# A minibinder for a DUF4265 domain: reviewing the interface

An exposed strand poses a double chemical problem: its backbone needs hydrogen-bond partners, while the greasy side chains around it need covering. The target here was a DUF4265 domain-containing protein from Actinomycetota. Its site combined strand residues, including Ile66, Leu68 and the stretch from Phe76 to Ile80, with loops carrying prolines and charged groups.

Target sequence: MTGSAQPNPPSPRNPVGNPVLIFLPGCPDCDLTCDPLLAQPSGGDTYRILEVPTESATVGIDDLVIALESDAVLEFVAVIERRCLASFSFHLPGWINRDRFLDQLATTGVASNEVRHRVFMCNASSEEQVHALCDLLNEFRVSARLCDHVTQHWHALSA

Starting binder, 63 residues: MLLDEIEYDGYTASITEKENPTGKKFIQFQIRDKKGKIRAESPGFYKELEKAREAAKIVLEIL

The predicted pose of the binder on its target:
Amino acid sequence: MTGSAQPNPPSPRNPVGNPVLIFLPGCPDCDLTCDPLLAQPSGGDTYRILEVPTESATVGIDDLVIALESDAVLEFVAVIERRCLASFSFHLPGWINRDRFLDQLATTGVASNEVRHRVFMCNASSEEQVHALCDLLNEFRVSARLCDHVTQHWHALSA
Amino acid sequence: MLLDEIEYDGYTASITEKENPTGKKFIQFQIRDKKGKIRAESPGFYKELEKAREAAKIVLEIL
């Protein structure tokens, strides 16, 4: 027995099943058009965010959240473990070699989402990643906007 | 400013009114365990106390 992959000792529900979409309702300050976010069920009503949001810094990649089903839609309720520290939004000018930029972006460790052609949202999960991405953007002379996920305020970064 | 406090099963939800730098008021909840560690917080700020209270109660039952 125990012949299949040895399960871990009883742990709080290993994620099982396919990712699901979570909707971001309840933003008090915006008529939000935020896209739903892909998330991995993590047990009970908890979900791990799997992608970089396209426009919002309310949550970010790898955050653990509570979402509740309402009328066949999962709606976000609260963050219970914040892993994402900051979001960056920028446009990559056309004269910059996209492949070279992306290779260097990968070395920073940030998660990225090219939401439209050459328009990026990135999530940084550590101060080291924030610093590395700032340095990369400055090296390529790319201007960006940055949001600290704790304060939820966007501000400009000049290249 | 503390608007309400809900205790459930060793957790305490604090519901506070805060003001951003532009003067706009919003309501947030934070849930702490017995050691004072934050276990959940609402990143979507509420405009009405009762809505924040309802959401906090749901989260308290989940934790």
């Amino acid at each position: 027995m125990t012949g299949s992959a040895q399960p871990n000792p009883p742990s709080p529900r290993n994620p099982v099943g396919n990712p699901v979409l979570i909707f971001l309702p309840g933003c008090p300050d915006c008529d939000l058009t935020c896209d739903p976010l892909l998330a991995q069920p993590s047990g009970g009503d908890t979900y791990r965010i799997l992608e970089v949001p396209t426009e919002s810094a309310t949550v970010g990649i790898d955050d653990l959240v509570i979402a509740l089903e309402s009328d066949a839609v999962l709606e976000f309720v609260a963050v219970i473990e914040r892993r994402c520290l900051a979001s960056f939004s920028f446009h990559l000018p056309g004269w910059i070699n996209r492949d070279r930029f992306l290779d260097q972006l990968a070395t920073t460790g940030v998660a990225s989402n090219e939401v439209r052609h050459r328009v990026f949202m990135c999530n940084a999960s550590s101060e080291e990643q924030v610093h590395a991405l700032c340095d990369l953007l400055n090296e390529f002379r790319v201007s960006a906007r940055l949001c600290d996920h704790v304060t939820q305020h966007w501000h400009a970064l000049s290249a | 400013m503390l608007l309400d406090e809900i205790e459930y099963d060793g957790y305490t939800a604090s519901i506070t009114e805060k003001e951003n730098p532009t003067g706009k008021k919003f309501i947030q909840f934070q849930i702490r365990d017995k050691k004072g560690k934050i276990r959940a917080e609402s990143p979507g700020f509420y405009k009405e106390l009762e809505k924040a209270r309802e959401a906090a109660k749901i989260v308290l039952e989940i934790l």

In the starting design, the binder's fourth strand met the target backbone at Val79, its helix lay against the target's Ile66 and Leu68, and the loop after that strand reached the target's Pro28, Thr58 and Phe76. Every structure and every effect on binding described here was computed, and none was measured.

## The fourth strand and its flanks

The first candidate swapped phenylalanine 29 to tyrosine, alanine 40 to leucine and isoleucine 58 to glutamine. Phe29 had rested on the target's Ala78 and Ile58 on its Leu68, while Ala40 grazed its Val79 and Ile80. Predicted binding after these swaps was far weaker, and no reliable bound arrangement emerged. Polar groups on greasy contacts and extra bulk beside the strand were both plausible causes. The starting design remained the running best.

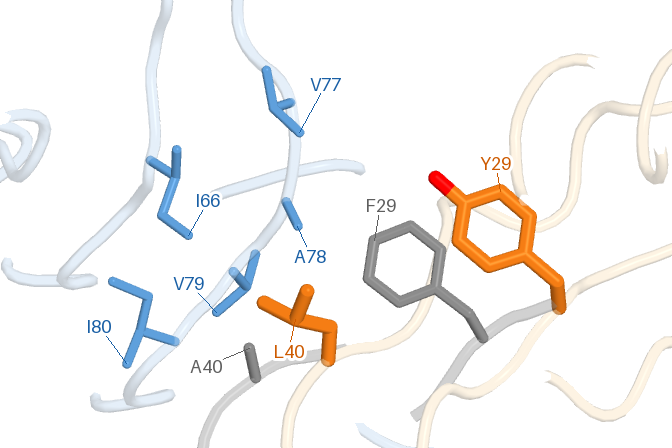
Alanine 40 to leucine and phenylalanine 29 to tyrosine near the target's Ile66 and Val77 to Ile80, with old side chains gray, new ones orange and target residues blue. Throughout, dashed lines are the polar contacts of just the one model drawn; the text goes by what most predictions agree on, which may be fewer bonds.

The next candidate changed proline 21 to phenylalanine and alanine 40 to serine. Pro21 had no lasting target contact, and Ala40 had only its light touch on the target strand. The modelled interface was plausibly less stable, and the binder's placement became uncertain. A hydroxyl may have suited the nonpolar surroundings of position 40 poorly, though losing the loop proline could also have mattered.

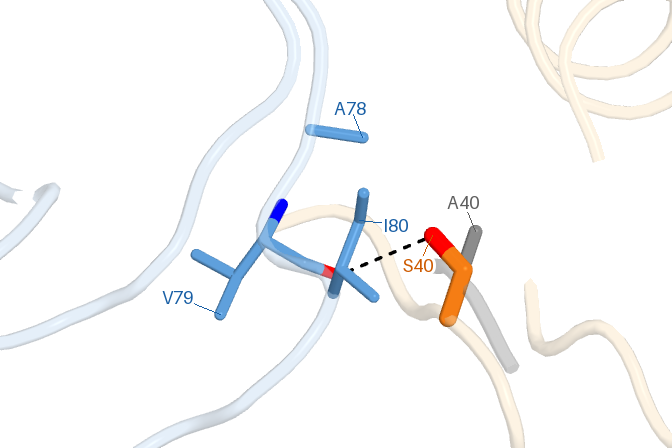
Alanine 40 to serine, beside the target's Ala78, Val79 and Ile80.

Arginine 39 to glutamate, proline 43 to lysine and tyrosine 46 to valine came together. Pro43 had sat against the target's Thr58 and Phe76, while Arg39 brushed its Ile80 and Tyr46 its Val77. It would seem that these swaps left predicted affinity far lower. Without a dependable model of the complex, a charge reversal, a long charged side chain and a lost ring could not be told apart as causes.

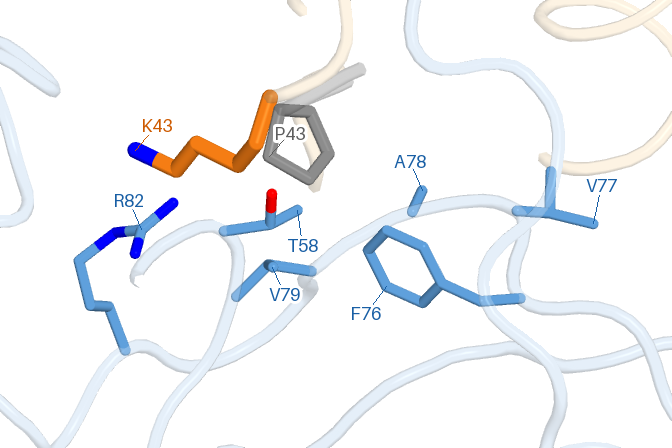
Proline 43 to lysine, laid onto the earlier design's pose, near the target's Thr58, Phe76 and Arg82.

## The binder loops and the target's Pro25 to Asp29

Another candidate, still built on the starting design, swapped proline 21 to serine and glycine 44 to glutamate. Pro21 was clear of the target, and Gly44 just reached its Pro28. Computed binding was about the same, so neither swap was kept. Ser21 made no regular contact and Glu44 still only skimmed Pro28, suggesting that position 44 had room for a side chain.

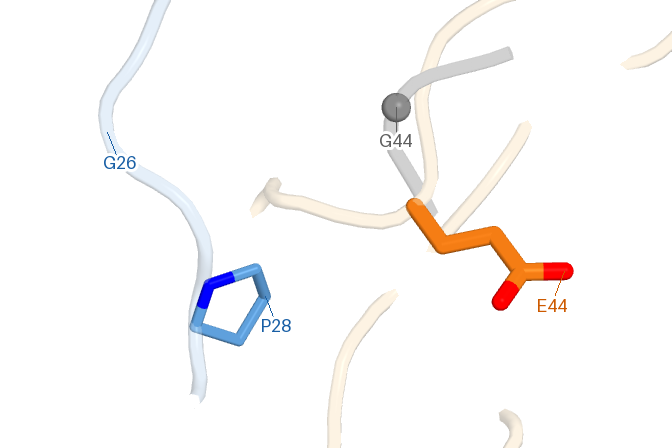
Glycine 44 to glutamate, near the target's Gly26 and Pro28.

Lysine 24 to aspartate was then combined with proline 43 to serine and leucine 63 to methionine. Lys24 had lain against the target's Asp29, Pro43 against its Thr58 and Phe76, and Leu63 at the fringe of its Ile80. The predicted interface was plausibly less stable, with no trustworthy placement. Putting an acid beside Asp29 may have caused repulsion, but that swap was not tested alone.

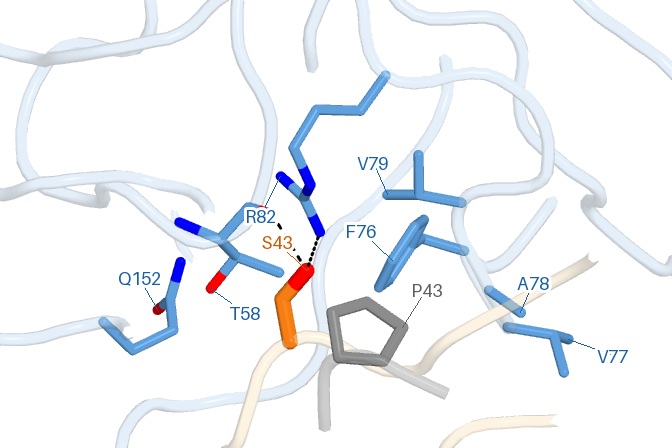
Proline 43 to serine, near the target's Thr58, Phe76 and Gln152.

Phenylalanine 45 to histidine was a single swap, at a residue that had made only glancing contact with the target's Gly26 and Pro28. Affinity for the target was predicted to be higher, and this candidate became the running best. His45 settled against the target's Pro25 and Pro28 and hydrogen-bonded to the Gly26 backbone, while the binder's Ser42 gained a hydrogen bond to the target backbone at Val77. A side chain with a polar group probably suited this loop's exposed backbone better than a plain hydrocarbon ring.

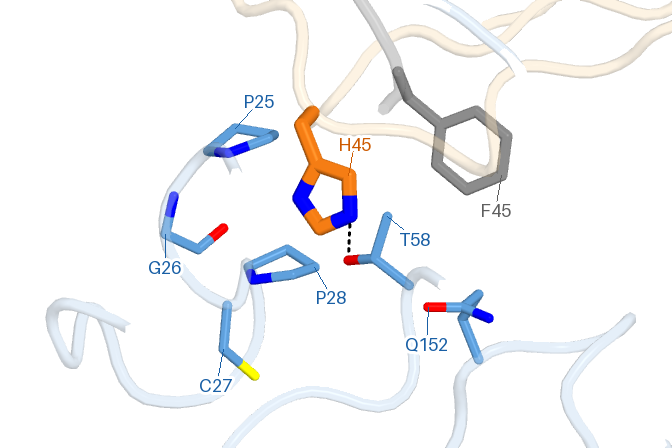
Phenylalanine 45 to histidine, beside the target's Pro25, Gly26, Cys27 and Pro28.

## The strand pairing and the binder's sheet

On the His45 design, glutamate 41 to glutamine was paired with valine 59 to tyrosine. Glu41 had formed a backbone hydrogen bond with the target's Val79 and a salt bridge with its Arg82, and Val59 had touched its Ile66. Predicted binding after the pair was far weaker, and the complex could not be modelled with confidence. Loss of the charge, crowding under the helix, or both could have been responsible.

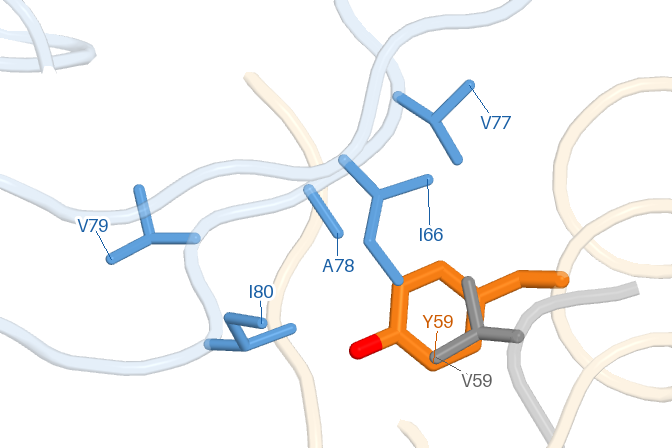
Valine 59 to tyrosine, near the target's Ile66 and Val77 to Ile80.

Glutamate 41 to phenylalanine, made alone, altered the same partner of the target's Val79 and Arg82. The computed interface was plausibly less stable, and the swap was dropped. Phe41 kept the backbone hydrogen bond but could not form the salt bridge, which suggested that the charge pair contributed beyond the strand pairing itself.

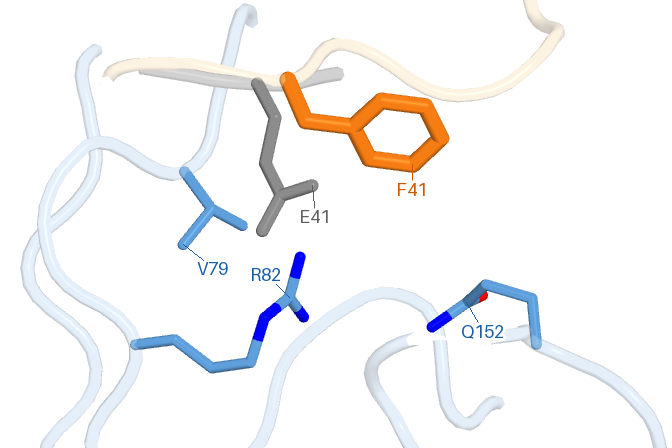
Glutamate 41 to phenylalanine, near the target's Val79, Arg82 and Gln152.

Tyrosine 11 to asparagine and glutamine 28 to glutamate changed two strand residues with no persistent target contact. It would seem that they left predicted affinity higher, and both were carried into the new running best. Neither new residue engaged the target. The binder's His45 gained contact with the target's Phe76 and lost Pro28, while its Pro43 lost Phe76. These shifts did not explain the gain.

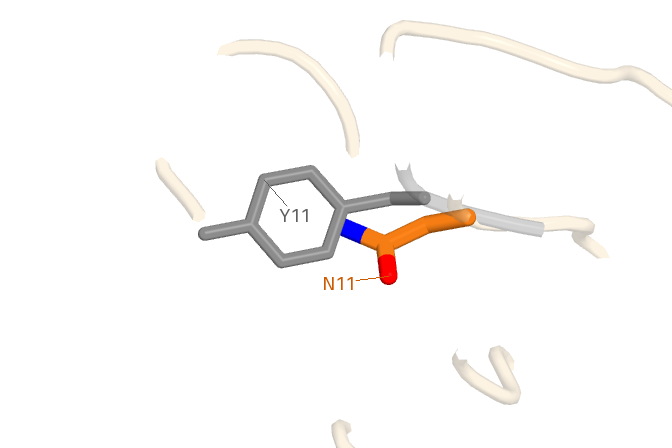
Tyrosine 11 to asparagine, with no target residue close enough to be drawn.

## Between the target's loops and Ile66

The following candidate swapped lysine 24 to arginine, proline 43 to tyrosine and valine 59 to phenylalanine. In the running best, Lys24 formed a salt bridge with the target's Asp31, Pro43 met its Thr58 and Val59 its Ile66. Binding was predicted to be far weaker, and no convincing complex formed. Both candidates with an aromatic ring at position 59 had now fared this way, hinting at limited space, although each carried other swaps.

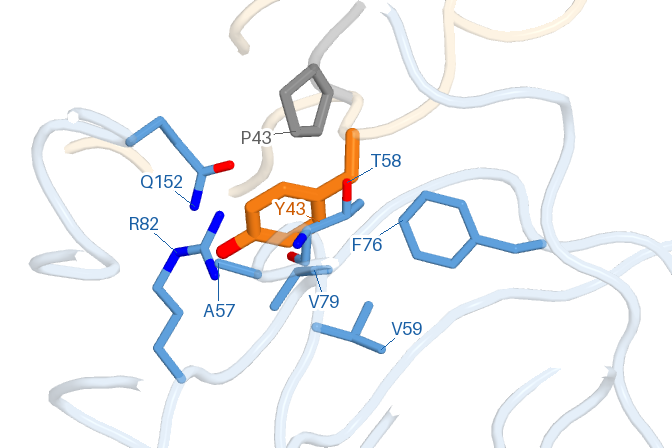
Proline 43 to tyrosine, laid onto the earlier design's pose, near the target's Thr58, Phe76 and Arg82.

Histidine 45 to tyrosine came with leucine 63 to serine. His45 had rested on the target's Pro25 and Phe76, and Leu63 had grazed its Ile80. The modelled interface was plausibly as stable as before, and the running best stood. Tyr45 spread across the target's Leu24, Gly26, Cys27, Thr58 and Phe76 and hydrogen-bonded to the Gly26 backbone, while Ser63 lost touch. Elsewhere, the binder's Pro21 reached the target's His153, and its Lys24 traded the salt bridge for a hydrogen bond to the Pro28 backbone. The binder's Asn20 and Phe26 let go of Pro28, so gains and losses may have cancelled.

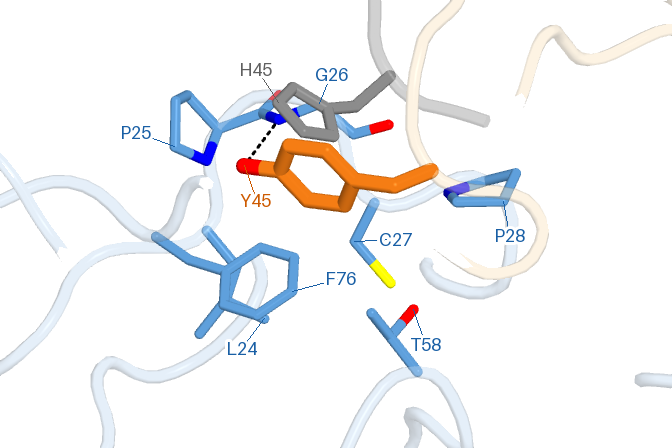
Histidine 45 to tyrosine, among the target's Leu24 to Pro28, Thr58 and Phe76.

Next came threonine 12 to leucine, glutamate 41 to tyrosine and isoleucine 62 to arginine. Thr12 had no regular partner, Glu41 held the target's Val79 and Arg82, and Ile62 touched its Ile66. Expected affinity was lower, so the candidate was set aside. Tyr41 kept the backbone pairing and hydrogen-bonded to the target's Arg82 and to the backbone of its Thr58 and His149. Arg62 stayed on Ile66 and added a salt bridge to the target's Asp45, while Leu12 made no contact. As with Phe41, the lost salt bridge to Arg82 was a likely cost, and the new bonds apparently did not repay it.

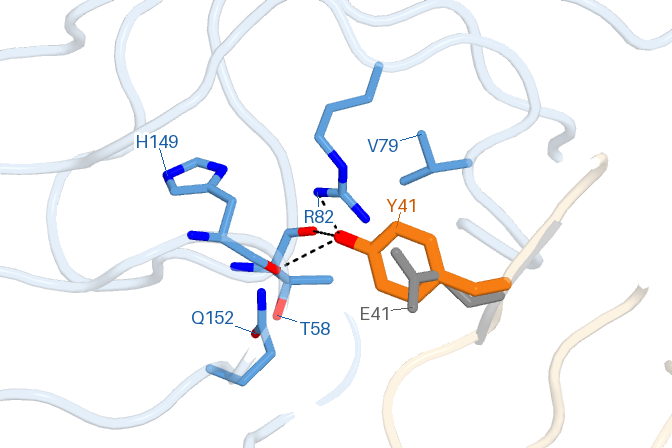
Glutamate 41 to tyrosine, near the target's Thr58, Val79, Arg82 and His149.

Threonine 22 to serine altered a loop residue that stood clear of the target. Computed binding after the swap was about the same, and it was not kept. Ser22 also stood clear, so the missing methyl group probably had no role at the interface.

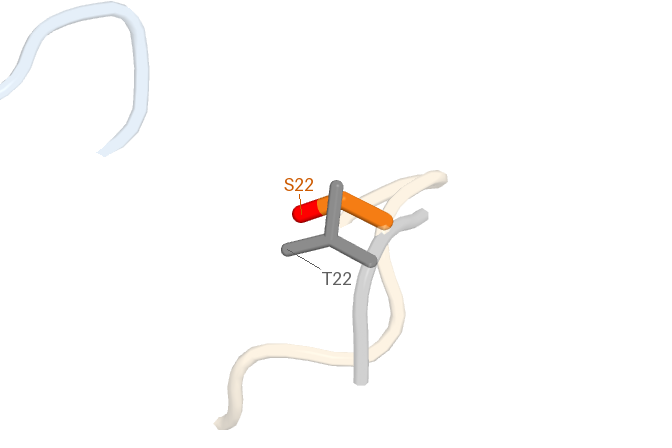
Threonine 22 to serine, with no target residue near enough to be drawn.

## The helix face and the strand's surroundings

Glycine 44 to serine was paired with isoleucine 58 to leucine. Gly44 had skimmed the target's Gly26 and Pro28, and Ile58 had covered its Leu68. The predicted interface was plausibly as stable as before, leaving the running best unchanged. Ser44 made fuller contact with Pro28, and Leu58 stayed on Leu68, presumably offering much the same greasy surface as its isomer.

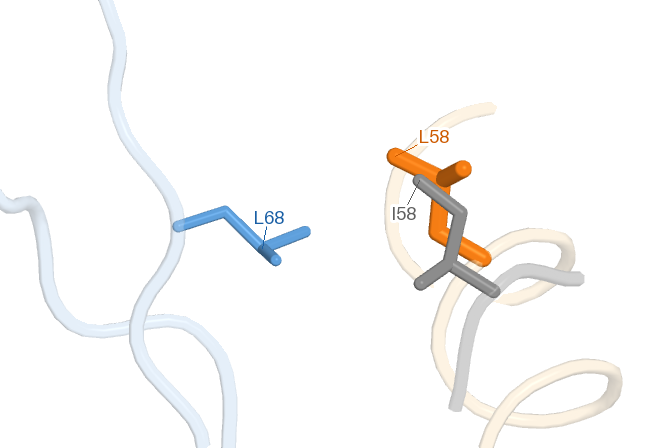
Isoleucine 58 to leucine, against the target's Leu68.

Alanine 40 to valine was tried alone, where the methyl group had lightly touched the target's Val79 and Ile80. It would seem that this swap left predicted affinity far lower, and the binder had no credible placement. With leucine and serine also present in candidates that lost ground, the likely reading was that position 40 had little room for more than a methyl. Sparse contact had not meant spare space.

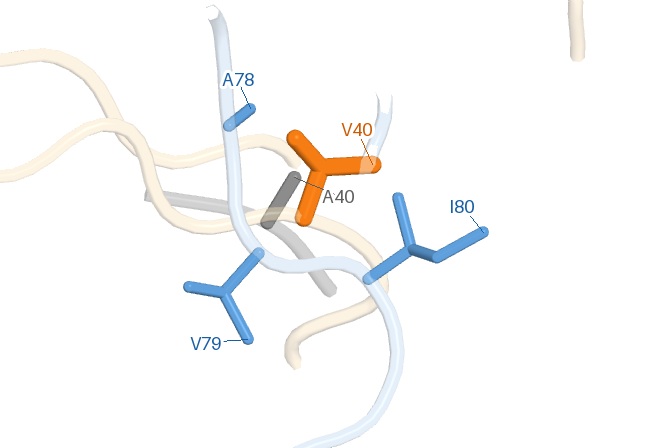
Alanine 40 to valine, beside the target's Ala78, Val79 and Ile80.

A further candidate swapped glycine 44 to methionine, histidine 45 to serine and isoleucine 58 to phenylalanine. Gly44 had brushed the target's Gly26 and Pro28, His45 had met its Pro25 and Phe76, and Ile58 its Leu68. Predicted binding after these swaps was stronger, and all three entered the running best. Met44 only grazed Pro28, Ser45 retained Pro25, and Phe58 spanned both Leu68 and the target's Ile66. Broader hydrophobic cover was a plausible reason, but no single swap could take the credit.

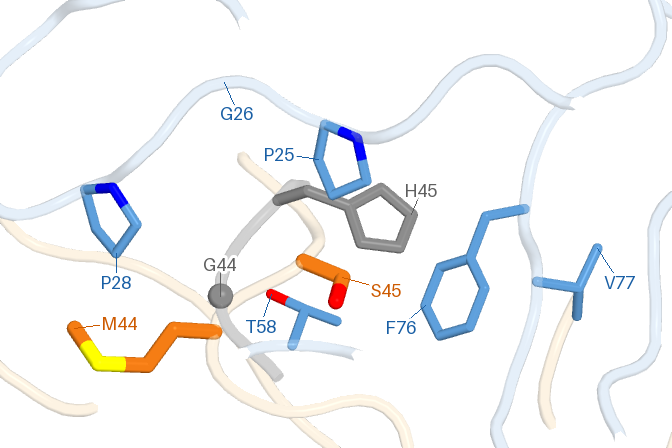
Histidine 45 to serine and glycine 44 to methionine, near the target's Pro25, Gly26, Pro28 and Phe76.

On that design, proline 43 to glycine removed a ring that now leaned on the target's Gln152. The modelled interface was plausibly as stable as before, and the proline was retained. Gly43 just reached the target's Thr58, and the binder's Lys24 gained contact with the target's Asp31. The binder's Ser42 lost its hold on the target's Val77 and Ala78, and its Phe58 slipped off Ile66. The contacts did not explain the even result, but proline itself appeared dispensable.

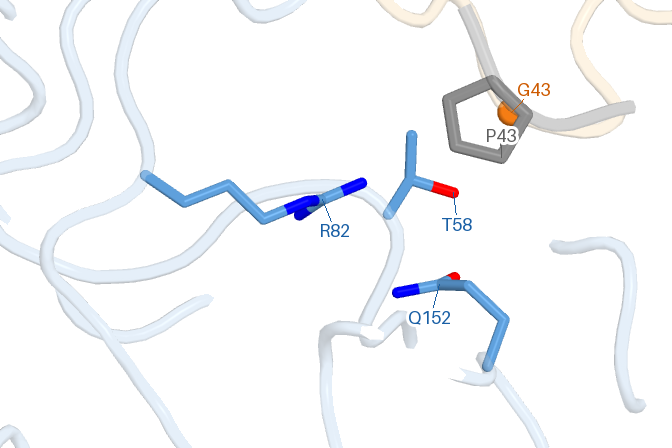
Proline 43 to glycine, near the target's Thr58, Arg82 and Gln152.

## The whole interface

The best design overall carried Asn11, Glu28, Met44, Ser45 and Phe58. It was predicted to bind far better than the starting design, with a confidently modelled interface.

Final binder: MLLDEIEYDGNTASITEKENPTGKKFIEFQIRDKKGKIRAESPMSYKELEKAREAAKFVLEIL

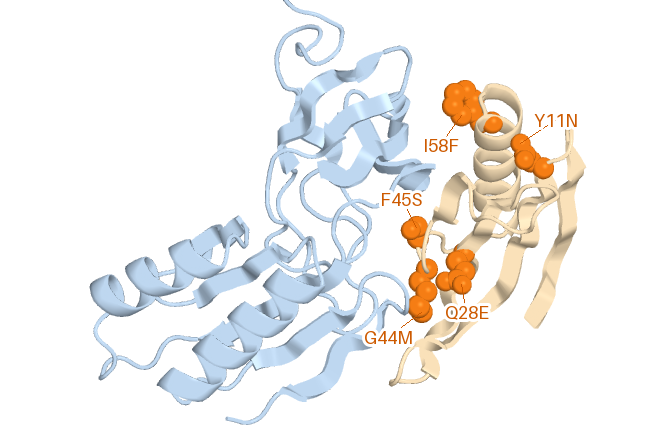
The final complex, with the target pale blue, the binder pale orange and side chains that differ from the start as orange spheres.

The predictions favored a binder that paired with the target's strand. Binder Glu41 bonded to the backbone at Val79, and Ser42 and Tyr46 to the backbone at Val77. An acid at position 41, facing the target's Arg82, and an alanine at position 40 were the clearest side-chain preferences.

Around that strand, the models favored hydrophobic cover: binder Phe29 on the target's Ala78, Phe26 on its Pro28, Phe58 across its Ile66 and Leu68, and Val59 and Ile62 on its Ile66. By the target's Pro25, position 45 accepted histidine, tyrosine or serine, all bearing a polar group. Position 44 was permissive, and position 43 accepted proline or glycine.

The predictions argued against enlarging Ala40 or giving up the charge of Glu41. More tentatively, because these swaps never came alone, they disfavored aromatic rings at position 59, large side chains at 43, replacing Lys24, and polar groups at 29 or 58.